Engineer: The nanobody covers a patch of helix, strand and loops on the UPF0102 protein HMPREF9443_01567 from Phascolarctobacterium.

Target: MSTPSRSSLGKYGEDFACRYLQNMGYKLLARNFRCHRYGEIDLIVEKSGCISFIEVKTRASTRFGRPIEAVTPAKQRKIHRCAEYYLQCRGLLEQPPVLSFDVVEIIIESTAAISIRHWPHCF

Starting nanobody: QLQLVESGGGLVQAGGSMRLSCAASGFISALLMGWHRQAPGKQRELVAKIFLYYTTYDDSVKGRFTISRDNTKNTVYLQMNSLKVEDTAVYYCAASRNSNTKNFDYWGQGTQVTVSS

The predicted pose of the binder on its target:
């Protein structure tokens, strides 16, 4: 396989983002958490009492140098609703933890050339 | 340093409606947001609060007031319907980073709402 598909590239980037965050001391709470009406959240992680809802953006090197694409208003609303559903499922809405909505950008040139940026509290 | 600025207050006749807005200088999506009010000679009281989309209201305003938010505009609203003279107060927007606290960390300067009979 010389070139991964967009679906494969996204899953590869998501795997890398998950390991990166765990290496940074985050505990993985959920991955690809599905919210029936609102889609899914790529990663849900926890560190120091803060639950972070992570949107992973993966792109190939041919797009290197472009600004990171903002999470669209429609996607933001879906993620916020899905986060609320997650908290409800965990019985946390009455005493909710500190929250964060983050982007992790993964740029993959090859398995040996990967760049990562973590944008906390960005939406 | 999150800044909150209220607008939309003024004079309104009893039975009327008014919408308050609170513009924030930063992202509010993860914050507990609330509206408080303080009538002359009285203690400041919580009117409504919202965390994500989960809302809570003081009994005196249930069914008449609605808190809402637009996180993409970093703005919180208070729609006030069927206004009564006893709703006359300075209304404050507030925010907290820790949704488990009863104390809010950030406060606006307030906007006057006056309901005339």
């Amino acid at each position: 396989m010389s070139t991964p598909s967009r679906s494969s590239l996204g899953k590869y980037g998501e795997d890398f983002a998950c390991r990166y965050l765990q290496n940074m001391g985050y505990k993985l709470l959920a991955r690809n958490f599905r919210c029936h009406r609102y889609g899914e959240i790529d990663l849900i992680v926890e560190k120091s009492g803060c639950i972070s809802f992570i949107e992973v953006k993966t792109r190939a090197s041919t797009r290197f140098g472009r600004p990171i694409e903002a999470v669209t208003p429609a996607k933001q609303r879906k993620i916020h609703r899905c986060a609320e559903y997650y908290l409800q499922c965990r019985g946390l809405l009455e005493q909710p933890p500190v929250l964060s909505f983050d982007v992790v950008e993964i740029i993959i040139e090859s398995t040996a050339a990967i760049s990562i940026r973590h944008w906390p509290h960005c939406f | 340093q999150l800044q909150l600025v209220e607008s939309g207050g003024g004079l309104v006749q009893a039975g009327g409606s008014m919408r308050l807005s609170c513009a924030a200088s930063g992202f509010i999506s993860a914050l507990l947001m609330g509206w408080h009010r303080q009538a002359p000679g009285k203690q400041r009281e919580l009117v409504a609060k919202i965390f994500l989309y989960y809302t809570t209201y003081d009994d005196s305003v249930k069914g008449r007031f609605t808190i809402s938010r637009d996180n993409t505009k970093n703005t919180v609203y208070l729609q006030m319907n069927s206004l009564k003279v006893e709703d006359t107060a300075v209304y404050y927007c507030a925010a907290s980073r820790n949704s488990n606290t009863k104390n809010f960390d950030y406060w606006g300067q307030g906007t006057q709402v006056t309901v005339s009979s």

Analyst: Every structure and outcome here is computed rather than measured. Numbering is sequential along each chain, and each mutant is compared with its parent, the best design so far.

Engineer: What about F27L, L52N and Y54N? CDR1's Phe27 touches target Cys122 and Phe123. In CDR2, Leu52 meets target Glu84, Leu99 and Phe101, while Tyr54's backbone hydrogen-bonds to that glutamate.

Analyst: The mutant ranks far lower, with no reliable pose. Losing hydrophobic bulk may be responsible.

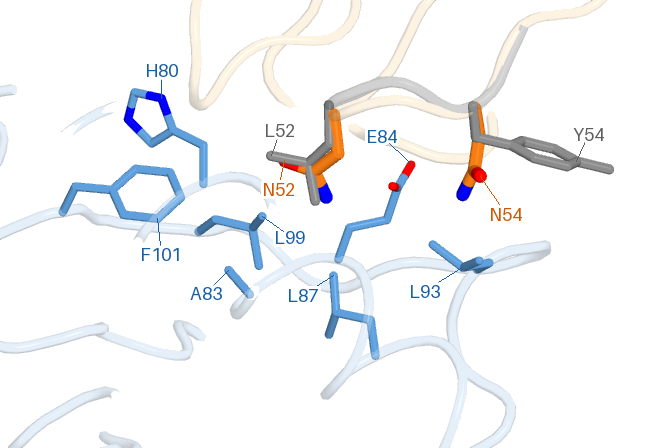
L52N and Y54N near target Glu84, Leu99 and Phe101, with old side chains gray, new ones orange and target residues blue. The close-ups each come from a single predicted structure, whose polar contacts are dashed; the description keeps to bonds found in a majority of the models.

Engineer: And S29N, S99G and N100G? CDR1's Ser29 touches target His80 and Phe101 and hydrogen-bonds to Phe123's backbone. CDR3's Ser99 and Asn100 bond to target Pro96's backbone.

Analyst: Predicted affinity decreases. Asn29 keeps serine's bond, but the glycines only graze target Pro96, so lost bonds and a floppier CDR3 may matter.

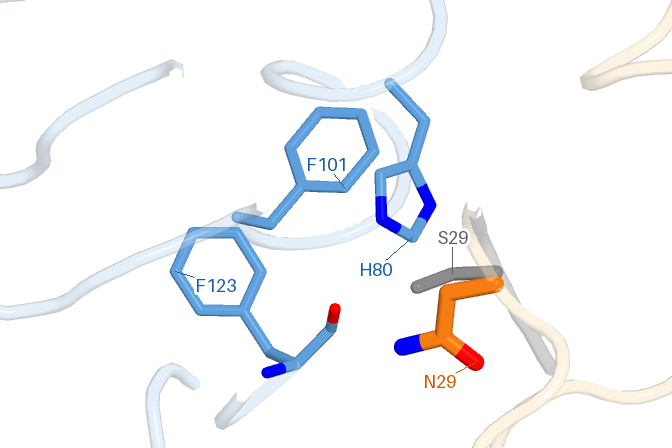
S29N beside target His80, Phe101 and Phe123.

Engineer: What if that serine alone changes, with S29Y?

Analyst: The predicted effect is strongly negative, and no dependable pose emerges. The ring probably crowds this site.

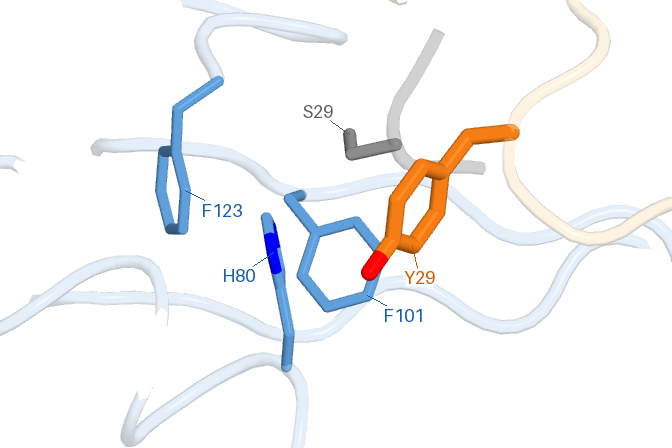
S29Y beside target His80, Phe101 and Phe123.

Engineer: How about A30L, F51L and Y54S? CDR1's Ala30 rests against target Leu99 and Phe101, and CDR2's Phe51 against target Leu87, Pro96 and Leu99.

Analyst: They are predicted to weaken binding greatly, leaving the placement uncertain. Leu30 may be too large to fit against the target's strand.

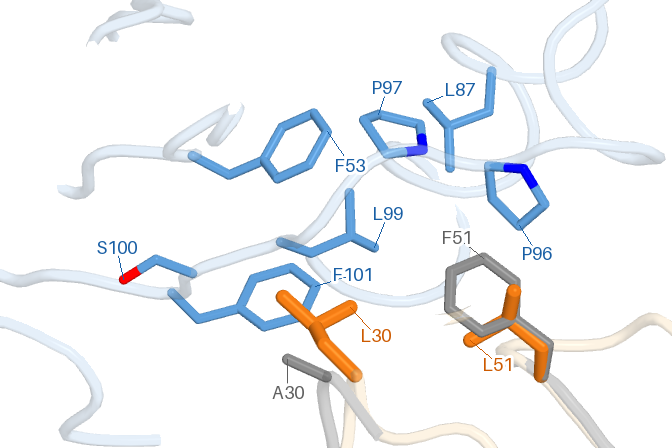
A30L and F51L near target Leu87, Pro96, Leu99 and Phe101.

Engineer: Suppose A30L and F51L come with S99G instead, at the target Pro96 contact?

Analyst: This also ranks far lower, without a convincing pose. Keeping the binder's Tyr54 is not enough.

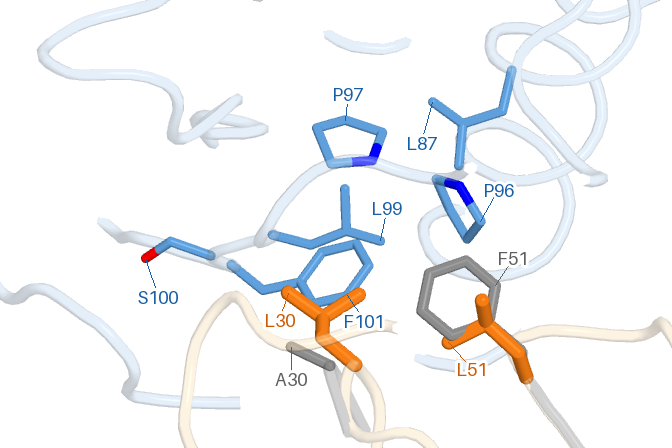
A30L and F51L facing target Pro96, Leu99 and Phe101.

Engineer: And just A30L and S99G?

Analyst: Predicted affinity again decreases sharply, and the pose is unresolved. S99G appeared in a milder loss, so suspicion falls on Leu30.

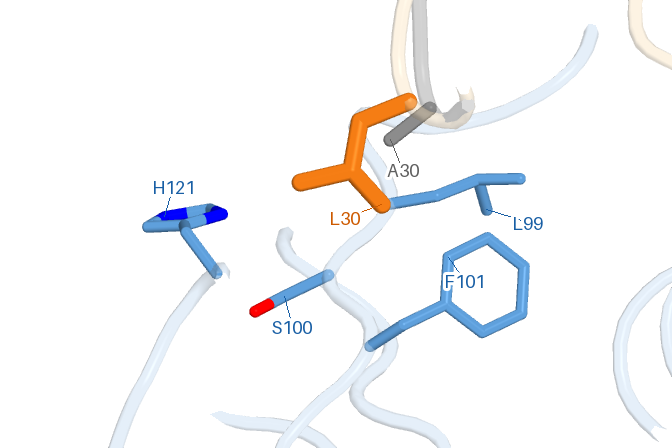
A30L beside target Leu99, Ser100 and Phe101.

Engineer: What about S29H and Y54N, at the contacts with target Phe123 and Glu84?

Analyst: The pair is predicted to destabilize the complex severely, with no trustworthy pose. Histidine may crowd binder position 29, though neither swap is isolated.

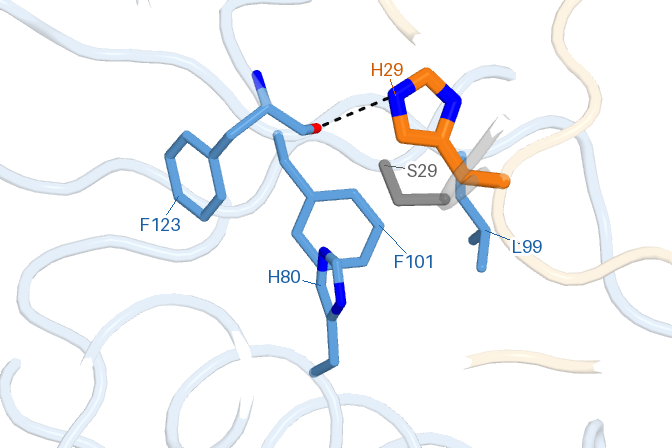
S29H near target His80, Phe101 and Phe123.

Engineer: How do A30G, S96L and N98T fare? Ala30 sits against target Leu99, while CDR3's Ser96 and Asn98 have no steady contacts.

Analyst: The predicted effect is positive, and this becomes the parent. Gly30 makes a backbone-to-backbone hydrogen bond with target Leu99, while Leu96 and Thr98 brush target Val98. Removing the methyl plausibly lets the backbones approach, but the swaps share the credit.

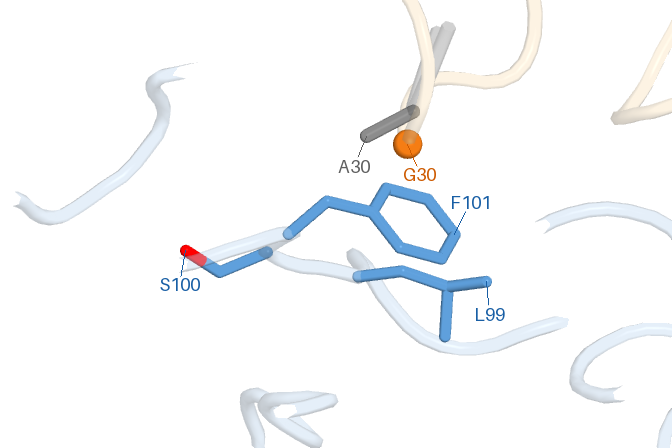
A30G beside target Leu99, Ser100 and Phe101.

Engineer: And S29N with G30L, where the parent bonds to the backbones of target Phe123 and Leu99?

Analyst: The mutant ranks far lower and cannot be placed reliably. Leucine probably obstructs the close backbone approach.

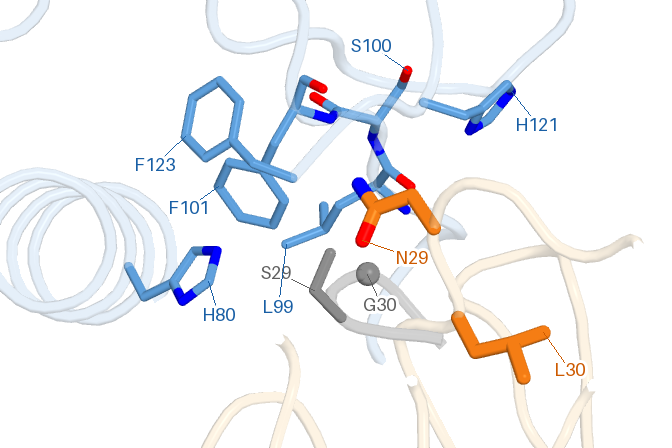
S29N and G30L near target Leu99, Phe101 and Phe123.

Engineer: What about G30L with F51L? The parent's Phe51 now also touches target Leu93.

Analyst: A large decrease in predicted affinity follows. As with every Leu30 mutant so far, no clear pose emerges, again suggesting crowding.

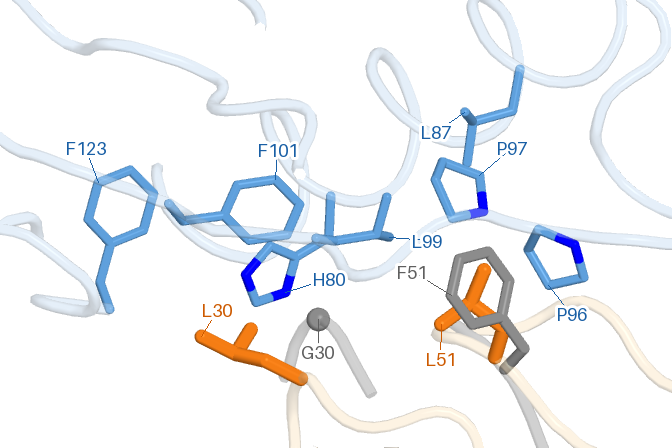
G30L and F51L near target Leu87, Pro96 and Leu99.

Engineer: What does F27Y do alone? Phe27 lies against target His121, Cys122 and Phe123.

Analyst: It is predicted to strengthen binding and is carried forward. Tyr27 touches target Ser100, His121 and Phe123 and hydrogen-bonds to the backbones of Phe101 and Phe123, although binder Ser29 loses its bond. The hydroxyl likely adds polar anchoring while the ring preserves packing.

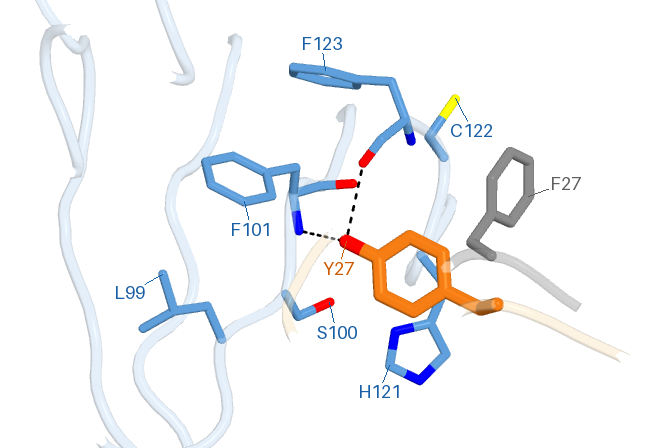
F27Y among target Phe101, His121 and Phe123.

Engineer: How about G30A with Y53H? CDR2's Tyr53 lies along the target helix at His80, Arg81 and Glu84.

Analyst: The predicted effect is strongly negative, with no credible pose. The added methyl and the smaller, more polar ring could both contribute.

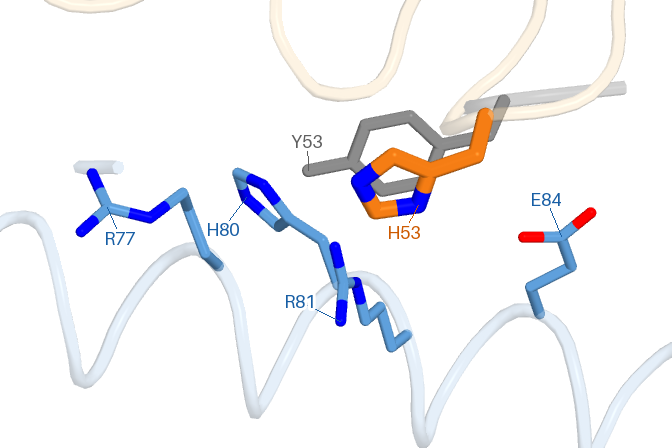
Y53H beside target His80, Arg81 and Glu84.

Engineer: And Y53E at that helix, together with Y27F at the target Phe101 and Phe123 contacts?

Analyst: That ranks far lower. Phe27 lacks tyrosine's hydrogen bonds, and Glu53 finds no steady partner. Repulsion from target Glu84 may add to the cost.

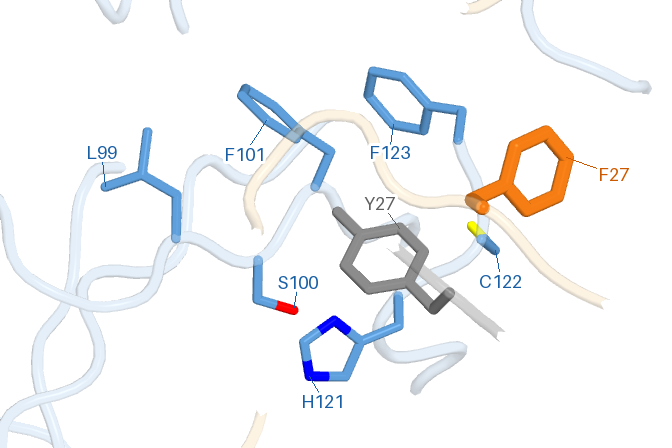
Y27F near target Phe101, Cys122 and Phe123.

Engineer: What about G30A alone, at the backbone bond to target Leu99?

Analyst: It is predicted to weaken binding greatly. Ala30 touches target Leu99 and Phe101 but loses that bond, and binder Tyr27 loses its bond to Phe101. Alanine can fit, as in the starting design, but its methyl seems to hold CDR1 off the strand.

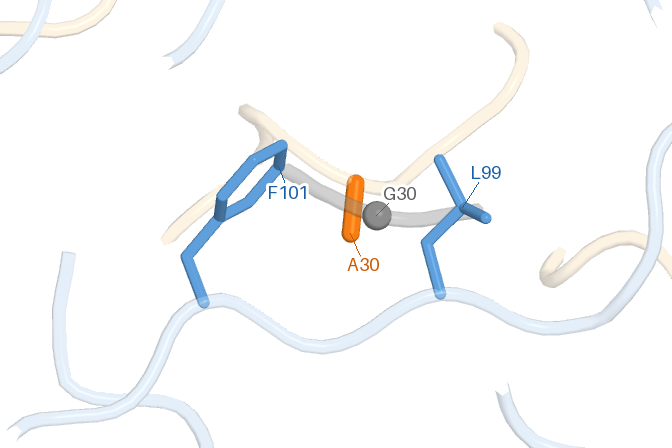
G30A beside target Leu99 and Phe101.

Engineer: How do F51L and S99Y fare? Phe51 touches target Leu87, Leu93, Pro96 and Leu99, while the parent's Ser99 bonds to the backbones of target Ser48 and Gly49.

Analyst: They are predicted to stabilize the complex, giving a new parent. Leu51 keeps only target Pro96 and Leu99, Tyr99 lies against target Ser48, Cys50 and Val98, and binder Asn100 bonds to Ser48's backbone. The new aromatic packing may outweigh the lost contacts, though the swaps' effects cannot be separated.

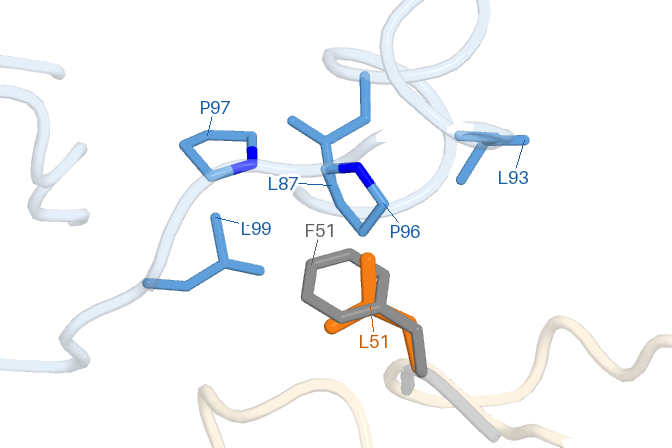
F51L near target Leu87, Leu93, Pro96 and Leu99.

Engineer: And G30N with N100L, replacing the partners of target Leu99 and Ser48?

Analyst: Predicted affinity decreases steeply. Asn30 bonds to target Leu99's backbone and touches Phe101 and His121, but binder Tyr27 loses its hydrogen bonds and Leu100 has no steady contact. Asparagine may displace Tyr27, while leucine's side chain cannot hydrogen-bond.

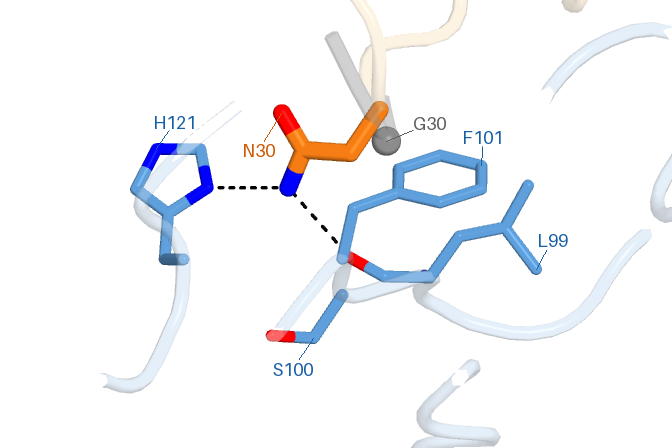
G30N near target Leu99, Phe101 and His121.

Engineer: Which design is best overall?

Analyst: The one carrying F27Y, A30G, F51L, S96L, N98T and S99Y, which ranks far higher than the start.

Its sequence: QLQLVESGGGLVQAGGSMRLSCAASGYISGLLMGWHRQAPGKQRELVAKILLYYTTYDDSVKGRFTISRDNTKNTVYLQMNSLKVEDTAVYYCAALRTYNTKNFDYWGQGTQVTVSS

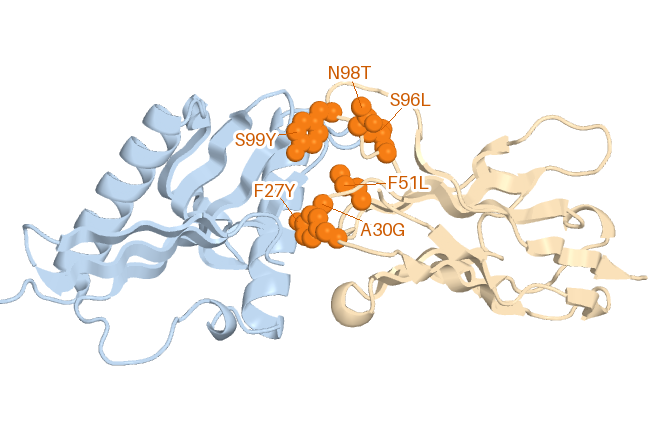
The final complex, with the target pale blue, the binder pale orange and side chains that differ from the start as orange spheres.

Engineer: What does this target want from a binder?

Analyst: The predictions favor a CDR1 that reaches the target's backbone, with glycine at 30 against target Leu99 and tyrosine at 27 bonding to target Phe101 and Phe123. Single swaps support both choices.

With less certainty, they favor CDR2 leucines at 51 and 52 over the hydrophobic patch around target Leu99, and tyrosines at 53 and 54 by the helix. In CDR3, they favor an aromatic at 99 and a hydrogen-bonding side chain at 100, both near target Ser48.

They argue against anything larger than glycine at binder position 30 and a bulky ring at 29. Judging only from combined swaps, smaller polar or acidic residues at 52 to 54 are also best avoided.